# Fitting a nanobody to an EthD domain-containing protein

How can a binder cover greasy side chains while satisfying the charged ones beside them? This site on an EthD domain-containing protein from Periconia poses that problem: its helices mix tryptophan and methionine with glutamate and arginine, next to hydrophobic strands. All structures and binding outcomes here are computed predictions, with no measurements behind them.

Target sequence: MSSSPTTPGLIITLLVKRKPNLTFNETYLHETHIPLVEKHWGPHGLINRTAARVLDETSEYAYSITMTWDSEEAWMKAAQDEEGMRSVREDVGGVTDGEVILIIGKVL

Starting nanobody: QVQLQESGGGLVQAGGSLRLSCAASGSTRNLLLMGWYRQAPGKQREFVAISSPTSPLYAGSVKGRFTISRDNAKNTVYLQMNSLEPEDTAVYYCNVLELFGLYWGQGTQVTVSA

Predicted complex (target, then binder):
Amino acid sequence: MSSSPTTPGLIITLLVKRKPNLTFNETYLHETHIPLVEKHWGPHGLINRTAARVLDETSEYAYSITMTWDSEEAWMKAAQDEEGMRSVREDVGGVTDGEVILIIGKVL
Amino acid sequence: QVQLQESGGGLVQAGGSLRLSCAASGSTRNLLLMGWYRQAPGKQREFVAISSPTSPLYAGSVKGRFTISRDNAKNTVYLQMNSLEPEDTAVYYCNVLELFGLYWGQGTQVTVSA
């Protein structure tokens, strides 16, 4: 979590569910998807994102992706950019074929 | 896939009120933002209001007159429009951001007569 002047106000967590033959392309994530996300959402207050492989193999989730934003308002305004939202959403298929669960929380 | 059904539009005199509703069905597990845009003839579609599960955001032109609310259990968003003016005349579109999709309703006409 950043301690810089940009203090996050919102955390979005994506969880990828385990399934037989789950595809998760880590190279595509880092080389293609992350740059796309930064292009569209970096100007709108996305601060940071971190992807992790869930270590507990018995968990119903295989991967987590955490995104921190300046504020809920910043994220809500970024969502009004239809091109950005569509572009990032359509590119998720290059990363994974798994079901994704989203959790949105205000920073305490 | 998310399907949206808008209702509540109509004709009203200036100063009057209307309440718009939009019910989402289908893949409604992850409805992140629900809201309203409007488009008057010959104009670009403009933002009116959106709501996260907890917090609203309004366009400046409607703040104080319009109130957005959500019934998360029914996957329904409402727009209470008070103190309506002829300039509010437009087709009002429901908009929903679901985890993997942006969805639009067919629109409901609101006409405010002088």

Residues are numbered sequentially along each chain, not by an antibody scheme. Each design is built on and compared with the template, the best design so far.

## CDR loops along the helices

The first design combines S55K with G101W and is expected to be a stronger binder. In CDR2, serine's hydrogen bond to target E72 gives way to a lysine that lies along target E72 and M76 and forms a salt bridge with E73. In CDR3, tryptophan covers target R89, which glycine only grazed. Either edit could be responsible, and both enter the template.

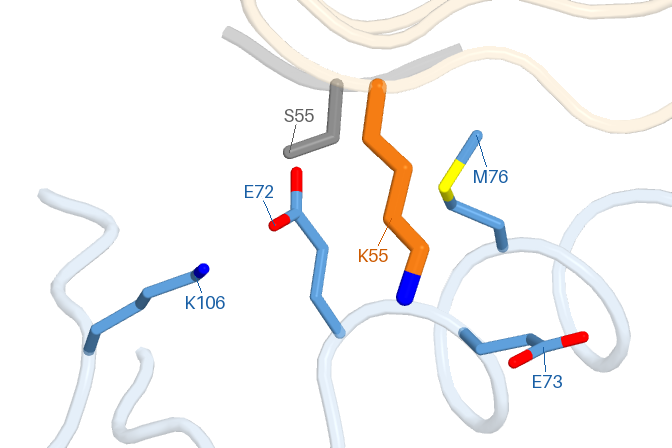
S55K beside target E72, E73 and M76, with the old side chain gray, the new one orange and target residues blue. Only one of the repeated predictions is pictured each time, with dashes for its possible hydrogen bonds; only those that persist from model to model count as bonds in the text.

Together, L32I, L33F and T54N give a comparable predicted binder. In CDR1, F33 adds contact with target E72 and I104, but I32 lets go of target W75, L102 and I104. Binder position 54 loses its hydrogen bond to target E72, and the nanobody shifts. Gains and losses may cancel, and the template stays.

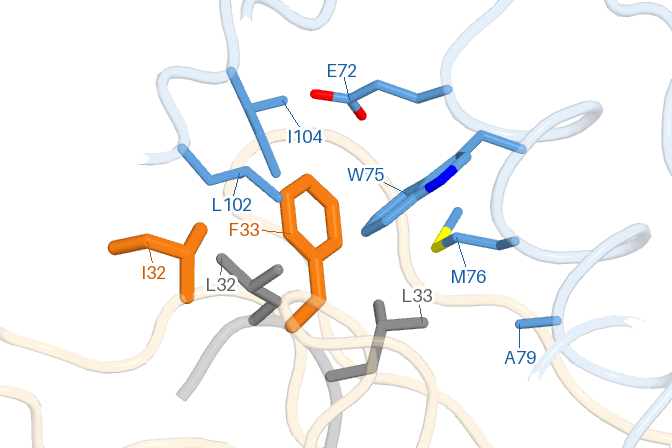
L33F and L32I near target E72, W75, M76, L102 and I104.

L102H, in the binder's CDR3, makes a better predicted binder. Histidine keeps leucine's contacts with target E82 and M85 and adds a hydrogen bond to the backbone of target A79, which a hydrocarbon side chain cannot offer. Binder R29 and N30 also gain contacts around the target's strand. The edit is kept.

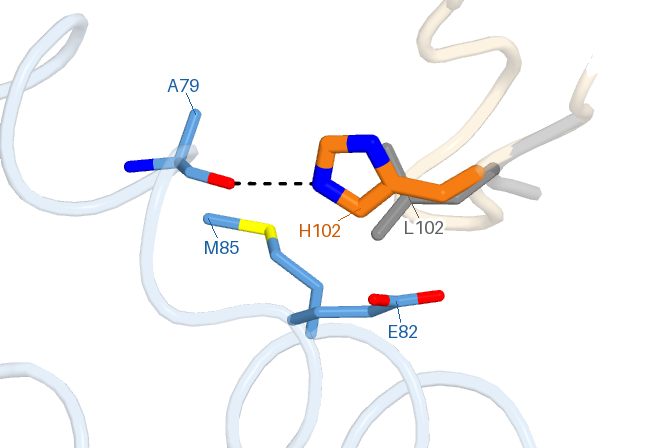
Binder L102H with target A79, E82 and M85.

With S52Y in CDR2, the design is expected to be a weaker binder. Tyrosine spreads over target E72, W75 and M76 but gives up serine's hydrogen bond to E72. Binder I50 and K55 both lose touch with target M76, suggesting that the ring crowds its neighbours.

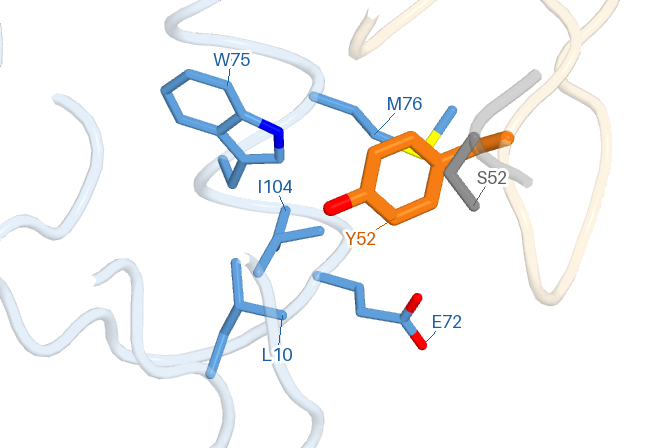
S52Y among target E72, W75 and M76.

H102I yields a poorer predicted binder. Isoleucine still meets target E82 and M85, but the bond to target A79 disappears, as do the recently gained contacts of binder R29 and N30. Since leucine and isoleucine both trail histidine, its polar ring probably matters.

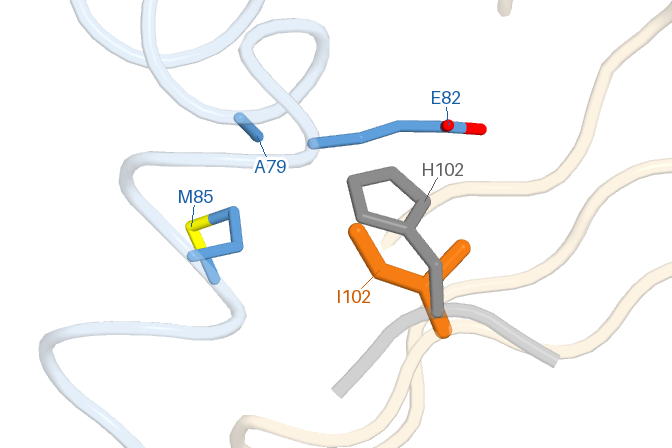
H102I beside target A79, E82 and M85.

A design carrying R29M, L57Y and L97M is expected to be a far weaker binder. Methionine at binder position 29 forfeits the salt bridge to target E99. Tyrosine at 57 holds target E73 and M76 but loses K77, while methionine at 97 trades target M85 for A79. The blame cannot be divided among them.

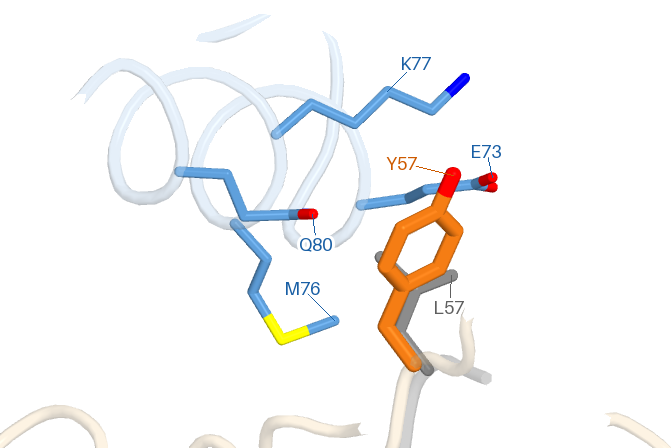
L57Y with target E73, M76, K77 and Q80.

## CDR2 and its surroundings

P53F gives a better predicted binder and joins the template. Neither proline nor phenylalanine touches the target consistently here, so direct contact does not explain the result. Removing proline may let the loop settle differently: binder Y37 gains a hydrogen bond to target Q80, and the backbone of binder F100 bonds to target R89.

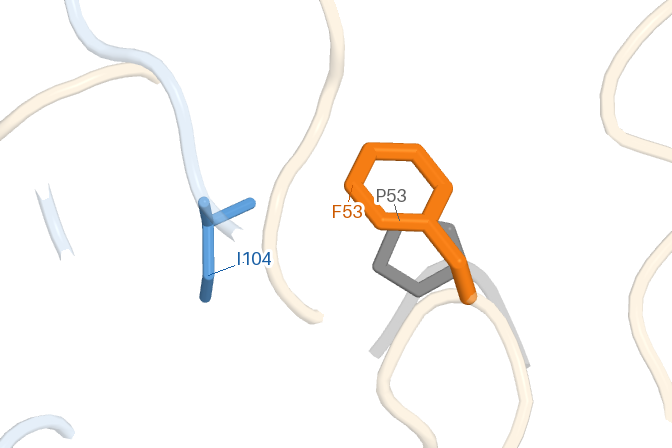
P53F and target I104.

Pairing S52T with the reversal F53P produces a much poorer predicted binder. Threonine preserves serine's hydrogen bond to target E72 and its contact with M76, while proline only brushes E72. The losses lie elsewhere: binder L32 leaves target W75 and L102, and binder Y37 releases target Q80. A branched residue next to proline may constrain the loop unfavorably.

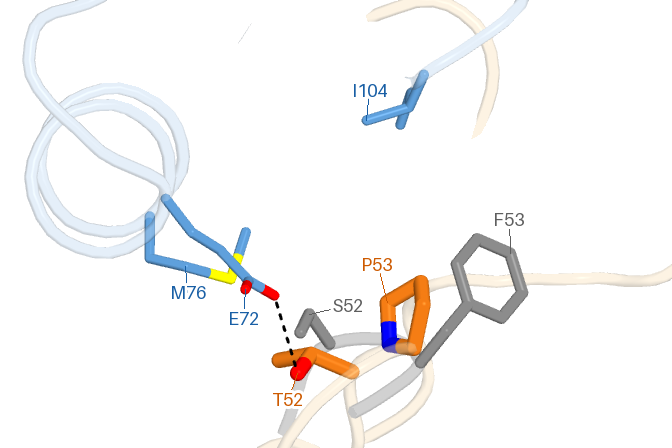
S52T and F53P near target E72, M76 and I104.

The design with L57I and W101D is expected to be a weaker binder. Isoleucine meets target E73, M76 and K77 just as leucine does, and aspartate adds a salt bridge to target R89. However, binder F100 loses its backbone bond to that arginine. An added charge pair evidently does not guarantee a predicted gain, though either edit could carry the cost.

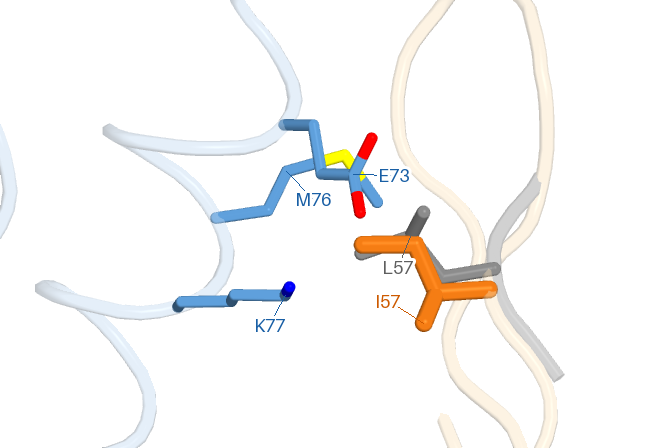
L57I against target E73, M76 and K77.

## Hydrophobic strands and the acidic helix

I50V plus L99N makes a poorer predicted binder. The shorter valine hardly reaches target M76 and Q80, where isoleucine rested. Asparagine abandons the hydrophobic contact with target L102, and its backbone bonds to target R89 in place of binder F100's. Both edits remove nonpolar surface, a plausible cause.

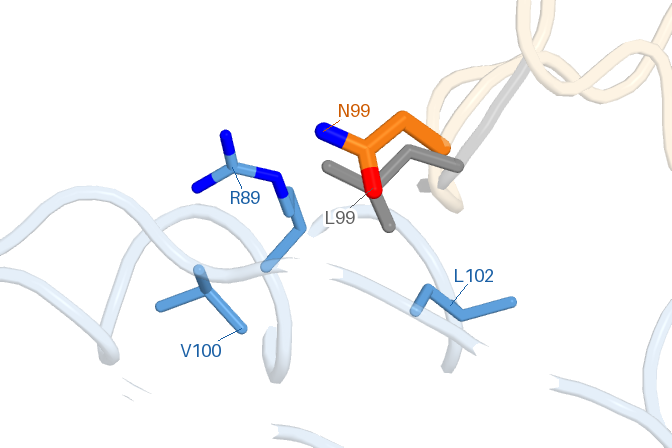
L99N with target R89, V100 and L102.

After L32F, the nanobody is expected to be about as strong a binder as the template, which is retained. The ring stays on target W75 and exchanges target L102 for E72 and I104, while binder Y37 and I50 lose target Q80. The extra bulk seems to redistribute contact without improving it.

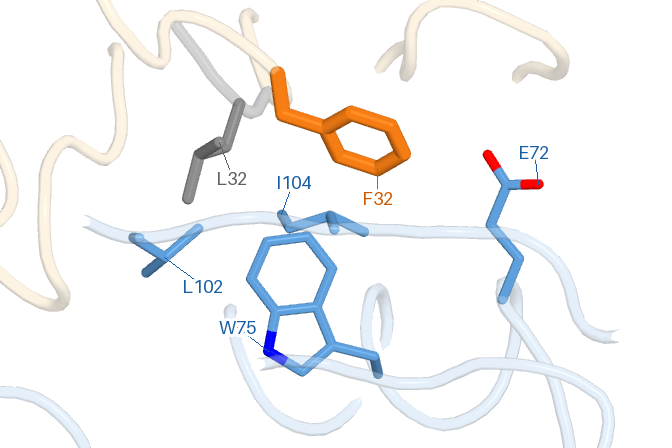
L32F amid target E72, W75, L102 and I104.

Combining L33F and F53D leaves a far poorer predicted binder. Binder F33 adds target E72 to leucine's contacts with W75 and M76, but neighbouring binder L32 comes away from target W75 and L102. Aspartate also brings a negative charge near target E72. Crowding, repulsion or both may contribute.

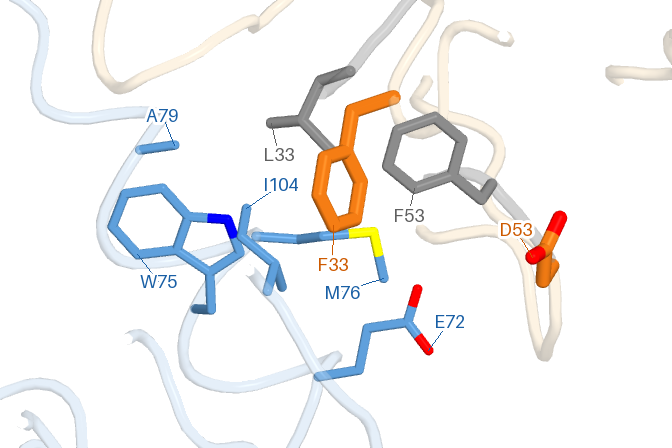
L33F and F53D beside target E72, W75 and M76.

K55R results in a similar predicted binder and is not adopted. Arginine keeps the positive charge and the contacts with target E72 and M76, losing only E73. That contact appears to matter little in this template.

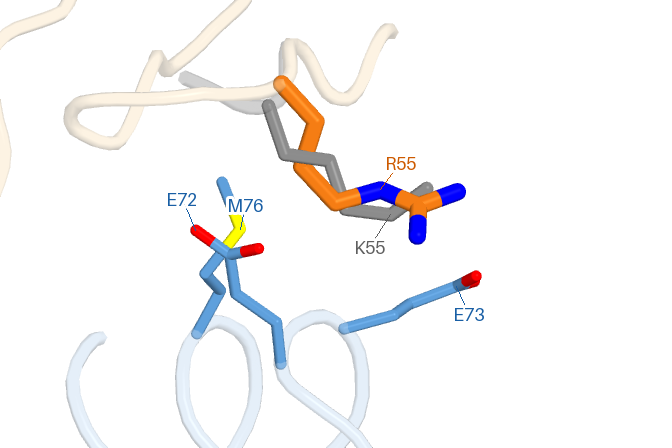
K55R with target E72, E73 and M76.

With L31I, S52G and L99M, the design is expected to be a stronger binder, and all three edits carry forward. Binder position 31 stays off the target, and methionine takes over leucine's contact with target L102. Glycine surrenders serine's hydrogen bond to target E72, but binder F53 now bonds to E72 through its backbone and rests against target W75. Binder L32 gains target I104, while binder K55 leaves the helix. Glycine may allow CDR2 to reseat, although no design isolates it.

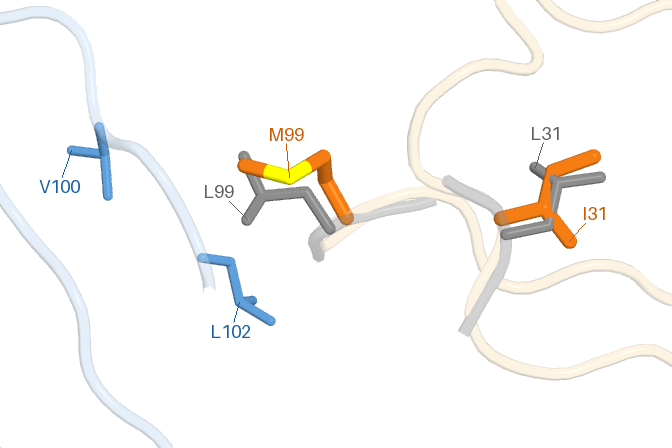
L99M and L31I with target V100 and L102.

L32I alone makes a much poorer predicted binder. Isoleucine touches target W75, L102 and I104 just as leucine does, but binder F53 loses target W75. The contacts hardly explain so large a drop. The same edit appeared earlier in a neutral combination, so its cost may depend on the surrounding loops.

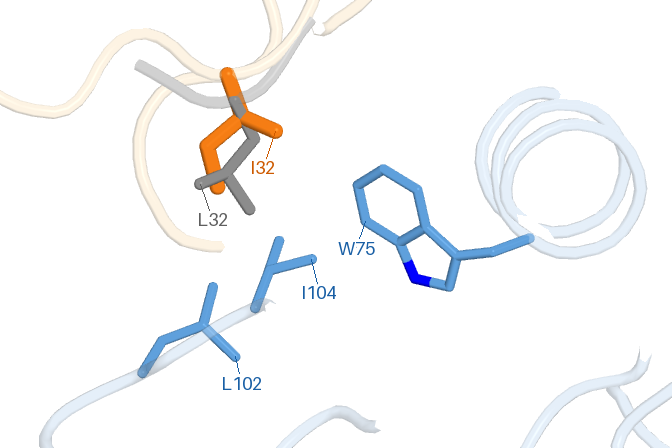
L32I against target W75, L102 and I104.

L57F is expected to give a far weaker binder. The ring keeps target E73 and M76 but swaps K77 for E72. Farther away, binder L33 loses target W75 and binder F100 loses target R89. Tyrosine also lost target K77, suggesting that aromatic rings fit this stretch of helix badly.

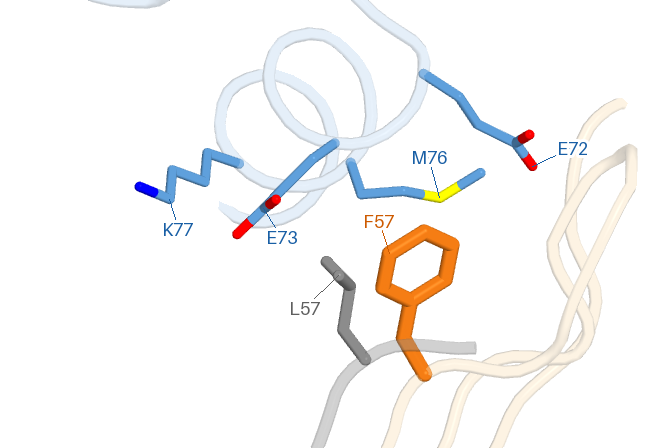
L57F beside target E72, E73, M76 and K77.

## CDR3 between helix and strands

G52T with F100A gives a far poorer predicted binder. The complex cannot be modelled reliably, so the new contacts are unknown. In the template, binder F100 nestles against target L14, R89 and L102, a span alanine is unlikely to fill. Threonine may also undo the freedom glycine gives CDR2, and the two effects cannot be separated.

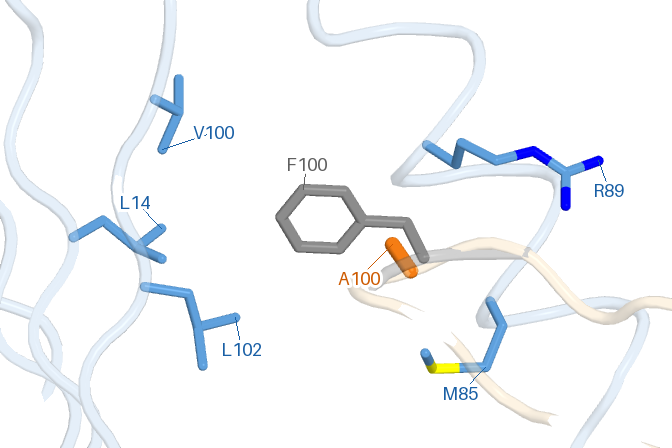
F100A with target L14, M85, R89 and L102.

The L97F design is expected to be a much weaker binder. Phenylalanine keeps leucine's contact with target M85 and reaches W75 and A79 as well. Yet binder H102 loses target M85, and binder F100 loses its backbone bond to target R89. The ring probably wins its contacts by displacing the rest of CDR3.

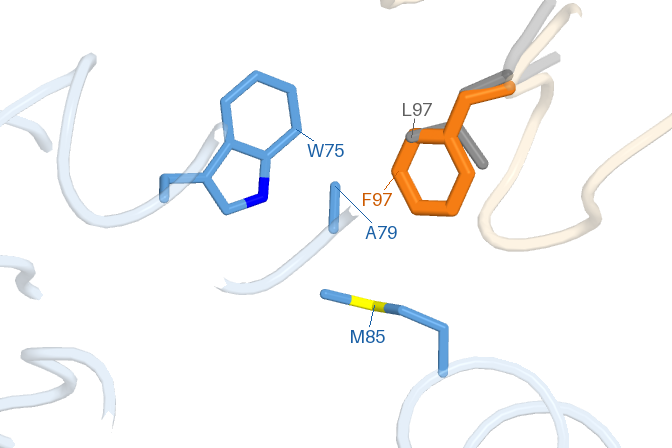
L97F among target W75, A79 and M85.

## The whole interface

The best design carries L31I, S52G, P53F, S55K, L99M, G101W and L102H. It is a far better predicted binder than the starting nanobody, and its interface is modelled with confidence.

Final sequence: QVQLQESGGGLVQAGGSLRLSCAASGSTRNILLMGWYRQAPGKQREFVAISGFTKPLYAGSVKGRFTISRDNAKNTVYLQMNSLEPEDTAVYYCNVLEMFWHYWGQGTQVTVSA

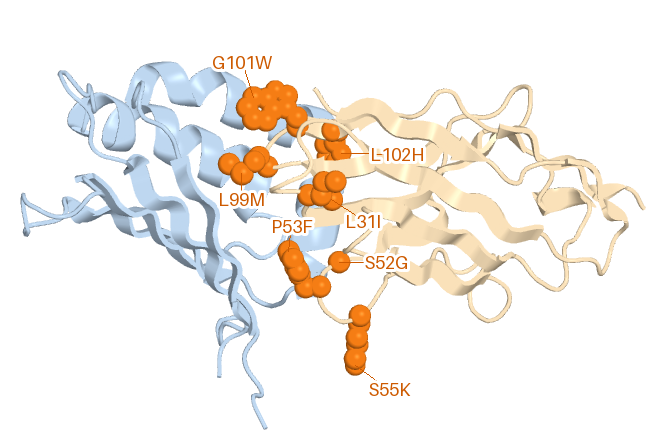
The final complex, with the target pale blue, the binder pale orange and side chains that differ from the start as orange spheres.

The predictions favor a hydrophobic centre of moderately sized side chains: binder L32 and L33 around target W75, binder L57 along target E73, M76 and K77, and binder L97 on target M85. In CDR3 they favor a nonpolar residue at 99 for target L102, aromatics at 100 and 101 around target R89, and histidine at 102 to bond with the backbone of target A79. In CDR2 they favor a small residue at 52 beside phenylalanine at 53, with the loop offering hydrogen bonds to target E72.

They disfavor aromatic rings at binder positions 52, 57 and 97, isoleucine alone at 32, and a purely aliphatic side chain at 102. On this target, a new contact is worth judging by what it costs the residues around it.